Minibinder edits against an ATPase F subunit

The target is the vacuolar H+-transporting two-sector ATPase F subunit from Nitrososphaerota.

Target sequence: MRVVALGSRVFVTSFQLAGMEGVIVESPMDAITHIKRLLNDKDIGLILVSDDISKTMRRELAELRTKKPIPLIFELPAPGSKKESVDYRALLKQILGV

Starting binder: NKIKIAIKALKLIKKIRKYIKKLRKKSGGDKEIKEIIELLENILYYLSIAYLIKMAKYIIEEKLGEDEKIKLIKAILLRFEEEEEEEED

All structures and binding effects here are computed predictions that experiments would have to confirm.

1. Problem: How do A9S in helix 1 and I49V in helix 2 affect the starting binder?

Solution: Predicted affinity is about level, and neither edit is kept. Position 9 has no stable target contact either way. The shorter Val49 retains target Phe15 and Val86 but no longer reaches Leu76, so a slightly smaller hydrophobic side chain seems tolerable.

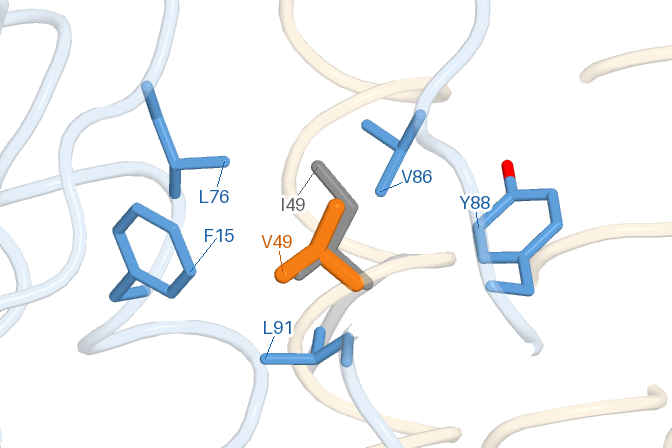
I49V near target Phe15, Leu76 and Val86, with the old side chain gray, the new one orange and target residues blue. Only one of the repeated predictions is pictured each time, with dashes for its possible hydrogen bonds; only those that persist from model to model count as bonds in the text.

2. Problem: What does N42D, in helix 2, do to the starting binder?

Solution: Predicted affinity rises, making this mutant the best design so far. Like asparagine, Asp42 rests against target Pro79, but it adds a hydrogen bond to the Gly80 backbone and a salt bridge with Lys83. A carboxylate plausibly suits this target loop, although new packing farther along the binder helix may also contribute.

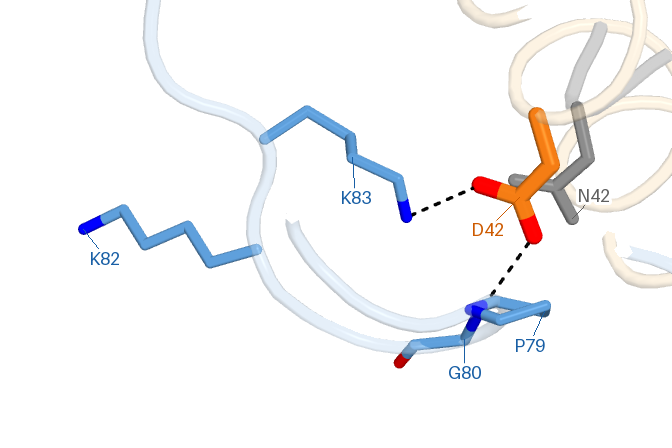
N42D beside target Pro79, Gly80 and Lys83.

3. Problem: With Asp42 in place, what follows from Y45I and L47Y in helix 2?

Solution: The mutant ranks lower and is dropped. Binder Tyr45 lies against target Pro77, Lys83 and Val86 and bonds to the Glu84 backbone, whereas isoleucine only grazes Val86 and Tyr88. Binder Tyr47 keeps target Ala18 but loses Leu17. Either edit could be responsible.

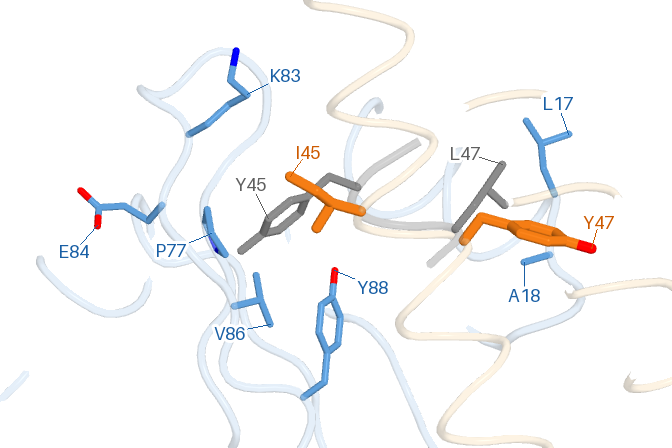
Y45I and L47Y with target Leu17, Ala18, Pro77 and Val86.

4. Problem: How does the best design so far respond to L39V and D42V in helix 2?

Solution: It becomes a far poorer predicted binder, so both edits are discarded. Before editing, binder Leu39 meets target Val10, and binder Asp42 engages the target loop around Gly80. The mutant cannot be placed reliably, leaving no contacts to explain the result. Valine's low helix propensity is one possible factor.

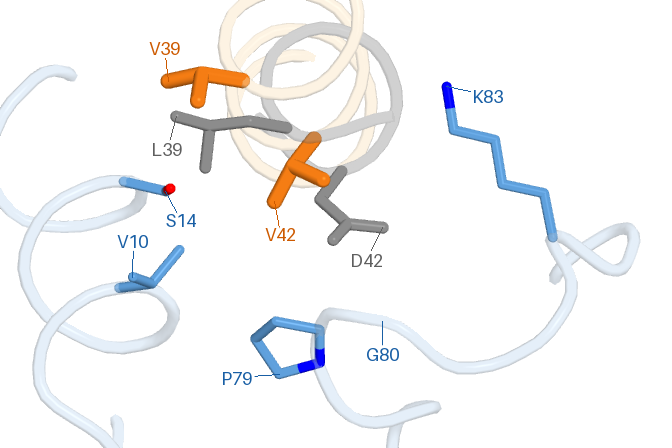
L39V and D42V with target Val10, Pro79, Gly80 and Lys83.

5. Problem: Where does a mutant with L39A and I53T, both in helix 2, rank?

Solution: It ranks lower and is not kept. Binder Ala39 no longer reaches target Val10. Binder Thr53 retains target Val3 and Met20 but gives up Leu46 and Leu48 on the strands. Both edits remove hydrophobic contact, a likely cost that cannot be divided between them.

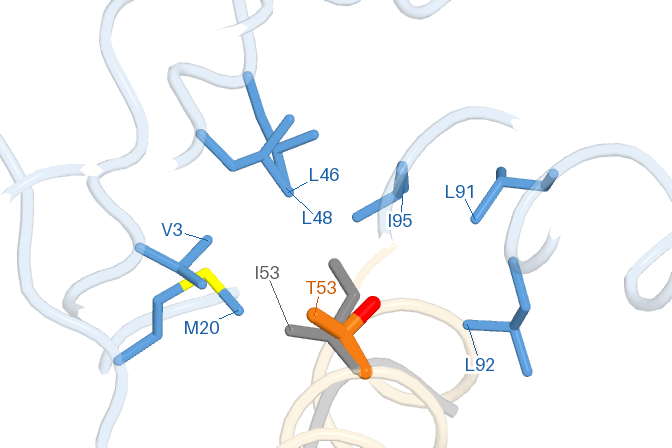
I53T among target Val3, Met20, Leu46 and Leu48.

6. Problem: What is expected of I53K in helix 2 together with F80I in helix 3?

Solution: The pair is expected to hurt greatly and is set aside. In the best design so far, Ile53 sits among target Val3, Met20, Leu46 and Leu48, while binder Phe80 touches target Tyr88. The mutant yields no trustworthy bound structure. Burying a charge in that nonpolar patch is probably costly, though the lysine is not tested alone.

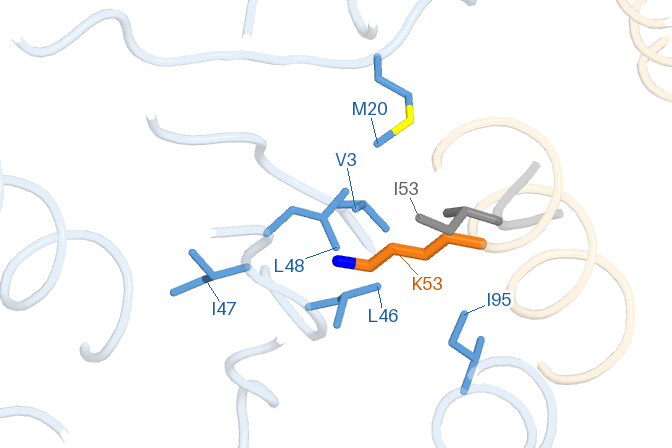
I53K, overlaid on the earlier complex, with target Val3, Met20, Leu46 and Leu48.

7. Problem: What happens when helix 2 receives A50I and L52Y?

Solution: Predicted affinity falls sharply, and neither edit stays. Binder Ala50 originally faces target Phe15, and binder Leu52 lies along target Tyr88, Leu91 and Leu92. Larger side chains may crowd these surfaces, but the mutant's placement is too uncertain to show it.

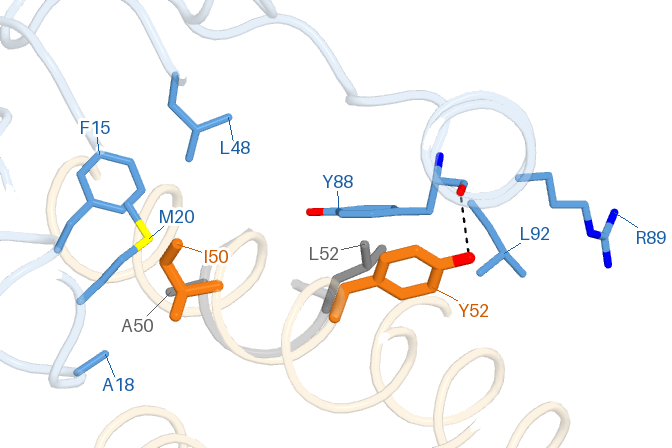
A50I and L52Y near target Phe15, Ala18, Tyr88 and Leu92.

8. Problem: How do Y45D in helix 2 and E84D in the binder's tail fare?

Solution: The ranking is essentially unchanged, and the best design so far stands. Binder Asp45 loses all of the tyrosine's steady contacts, and binder Asp84 gives up a light touch on target Val86 and Tyr88. The salt bridge to target Lys83 also disappears, while binder Ile76 gains target Leu92. The contacts do not readily explain why so much loss is tolerated.

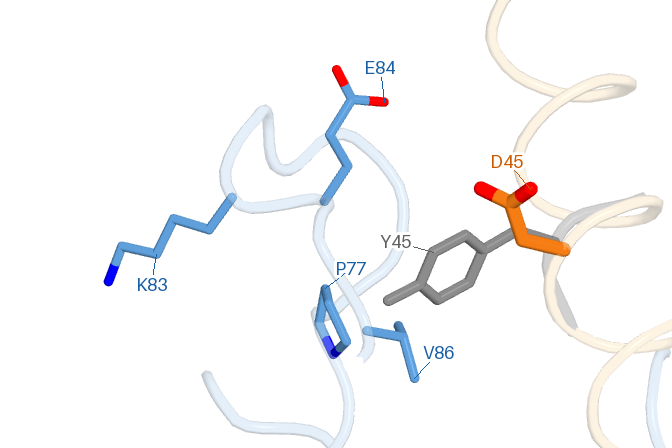
Y45D with target Pro77, Lys83, Glu84 and Val86.

9. Problem: What is the effect of D42Q in helix 2 combined with F80I in helix 3?

Solution: This mutant is a poorer predicted binder and is dropped. Neutral Gln42 keeps the contacts with target Pro79 and Gly80 but lacks the salt bridge. Binder Ile80 still meets target Tyr88, while binder Leu52 loses target Leu91 and Leu92. Since mutant 8 tolerates losing the bridge, altered packing may matter more.

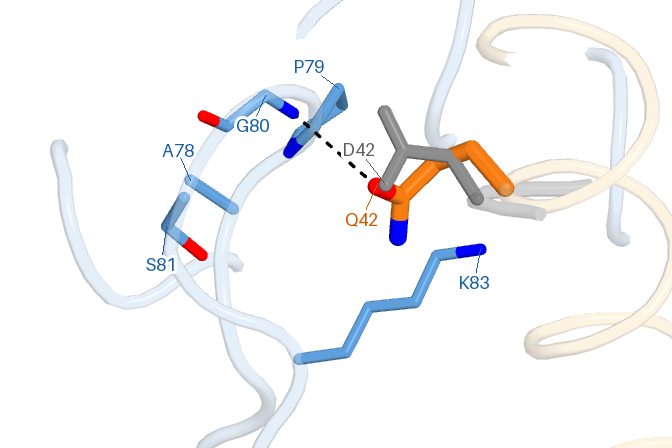
D42Q beside target Pro79, Gly80 and Lys83.

10. Problem: How do D42A and Y45F, in helix 2, change predicted affinity?

Solution: It holds roughly steady, and the edits are not adopted. Binder Ala42 only brushes target Pro79. Binder Phe45 keeps target Pro77 and Val86 but loses Lys83 and the hydrogen bond to the Glu84 backbone. These polar contacts thus appear dispensable in this combination, despite the earlier gain from N42D.

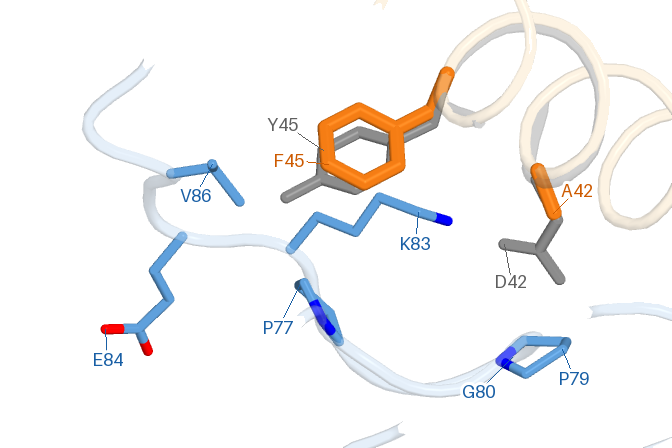
D42A and Y45F with target Pro77, Pro79, Lys83 and Val86.

11. Problem: What does A56P do within helix 2?

Solution: The edit is expected to hurt, so alanine stays. Position 56 trades target Ile95 for Leu92, and binder Leu52, Ile53 and Lys57 lose target Leu91, Leu46 and Met1, respectively. Proline cannot donate a backbone hydrogen bond, so it probably distorts the helix and displaces its neighbours.

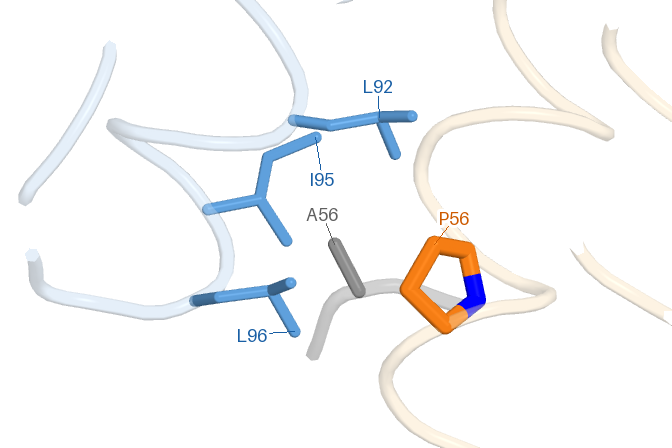
A56P near target Leu92, Ile95 and Leu96.

12. Problem: How does a mutant with K57V and I60K, late in helix 2, compare?

Solution: It ranks higher and becomes the best design so far. Binder Val57 stays against target Met1, though without lysine's backbone hydrogen bond or its contact with Val3. Position 60 leaves target Ile95 and Leu96 to touch Val98 and bond to its backbone. A flexible, positive side chain may suit the target's C-terminus, but neither edit can be credited alone.

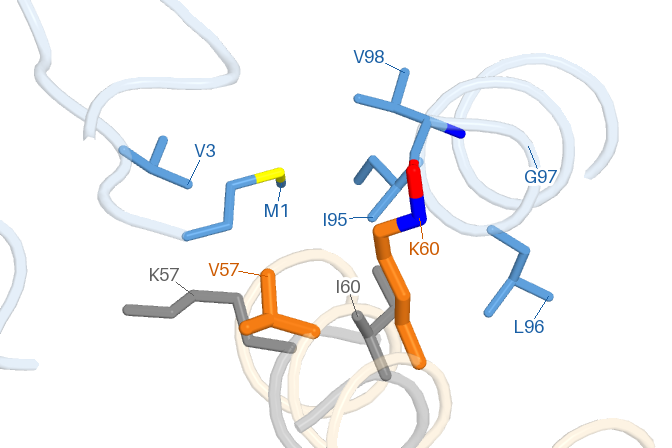
K57V and I60K with target Met1, Ile95, Leu96 and Val98.

13. Problem: On top of Asp42, Val57 and Lys60, what do A50G and I59M in helix 2 do?

Solution: They give a better predicted binder, and both are carried forward. Where alanine presses on target Phe15, glycine lightly touches Phe15, Ala18 and Met20. Binder Met59 keeps isoleucine's partner, target Leu96. Elsewhere, binder Ile53 gains target Met20, binder Lys54 gains target Gly19, and binder Lys69 bonds to the target's Leu96 backbone, although a salt bridge to target Arg89 is lost. Removing a methyl group may let the helix settle differently, but the two edits are not separated.

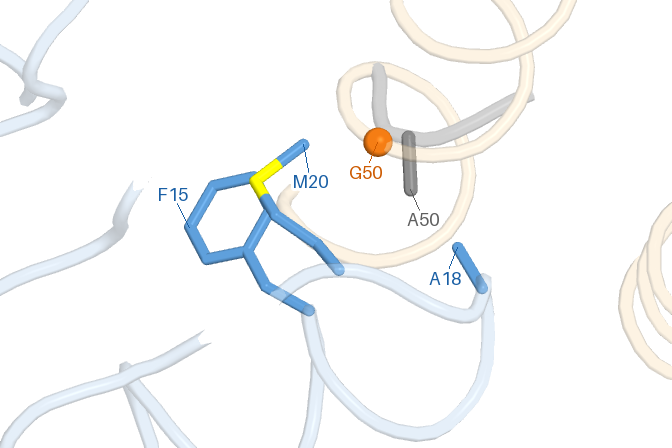
A50G facing target Phe15, Ala18 and Met20.

14. Problem: What comes of D30N in a binder loop plus I49T in helix 2?

Solution: Predicted affinity falls, and the pair is rejected. Position 30 makes no lasting target contact in either form. Binder Thr49 keeps target Phe15 but exchanges Leu76 and Val86 for packing and a hydrogen bond with Tyr88, which loses its contact with binder Phe80. The new bond probably does not repay the lost hydrophobic packing.

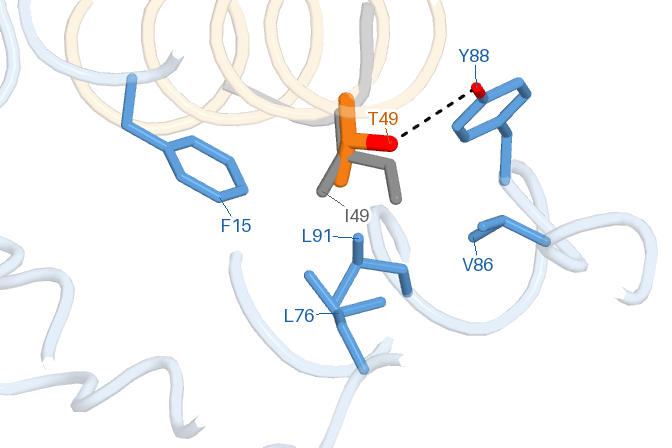
I49T among target Phe15, Leu76, Val86 and Tyr88.

15. Problem: Where do L12K in helix 1 and F80I in helix 3 leave the design?

Solution: It ranks lower, so neither edit is retained. Binder Leu12 touches target Leu17 and binder Phe80 touches target Tyr88, whereas neither replacement holds a steady contact. The flanking helices seem to supply useful nonpolar packing, though each edit's share is unknown.

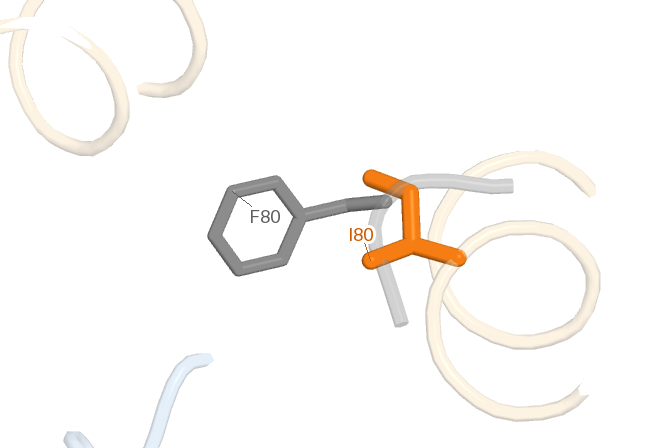
F80I, with the earlier binder overlaid on the mutant's position and no target residue near enough to draw.

16. Problem: What does I49T do by itself to the best design so far?

Solution: It makes a poorer predicted binder, and isoleucine remains. Binder Thr49 again gives up target Leu76 and Val86 while bonding to Tyr88, so the decline needs no help from D30N. Similarly sized valine is tolerated in mutant 1, on an earlier background, which points to polarity as the likely problem.

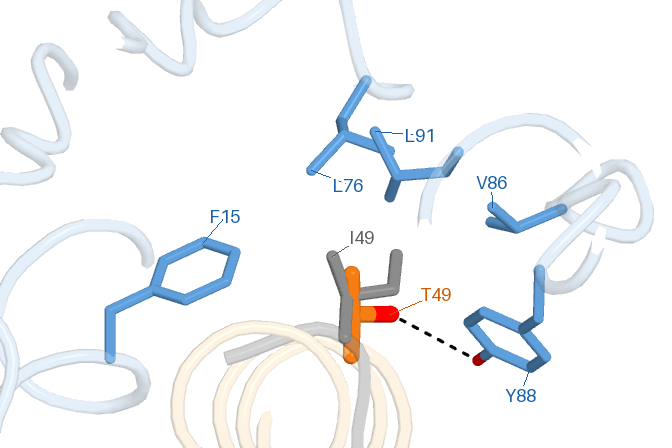
I49T with target Phe15, Leu76, Val86 and Tyr88.

17. Problem: How does the design fare with I53Q in helix 2 and F80D in helix 3?

Solution: Predicted affinity falls steeply, and the mutant is discarded. Binder Ile53 had been nestled among target Val3, Met20, Leu46, Leu48 and Ile95, with binder Phe80 against target Tyr88. No dependable complex emerges for the mutant, so its contacts are unknown. Polar groups presumably suit these sites poorly.

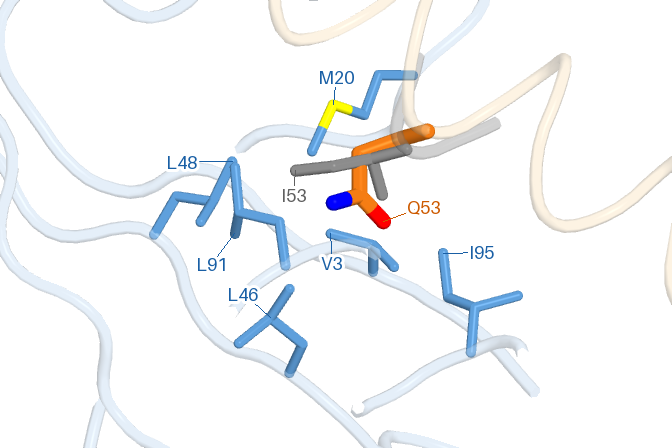
I53Q among target Val3, Met20, Leu46, Leu48 and Ile95.

The best design overall is mutant 13, which carries N42D, A50G, K57V, I59M and I60K. It is a far better predicted binder than the starting design, and its interface is modelled with confidence.

Final sequence: NKIKIAIKALKLIKKIRKYIKKLRKKSGGDKEIKEIIELLEDILYYLSIGYLIKMAVYMKEEKLGEDEKIKLIKAILLRFEEEEEEEED

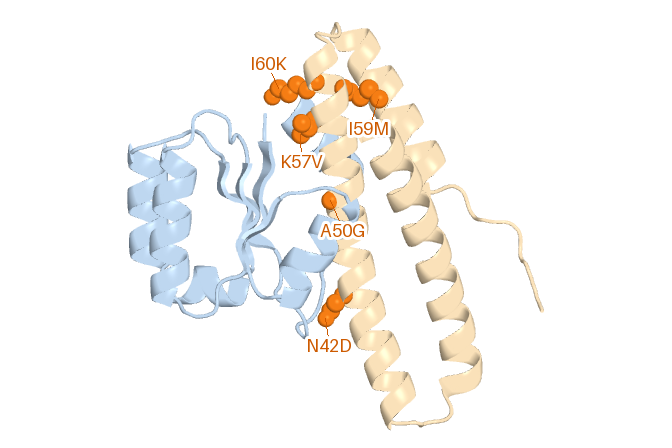
The whole final complex, with the target pale blue, the binder pale orange and side chains that differ from the start as orange spheres.

The predictions favor a binder whose helix 2 presents a largely hydrophobic face. Ile49 covers target Phe15, Leu76 and Val86, while binder Ile53 fills the patch around target Val3, Met20, Leu46 and Leu48. Every mutant with a polar residue at either position ranks lower. Binder Tyr46, never edited, lies against target Phe11 and Phe15 and bonds to the backbone of Pro77 and Ala78. Binder position 50 appears to need a very small residue, and paired edits support keeping Leu12, Leu39, Leu47, Leu52 and Phe80 around this core.

At the edges, the predictions favor binder Asp42 near target Gly80 and Lys83, although positions 42 and 45 tolerate some replacements. They also favor binder Val57, Met59 and Lys60 near the target's chain ends, with the lysine bonding to the backbone of target Ile95 in the final model. They disfavor proline at binder position 56, added bulk at 50 and 52 together, paired valines at 39 and 42, and trading hydrophobic packing in the core for a hydrogen bond or a charge.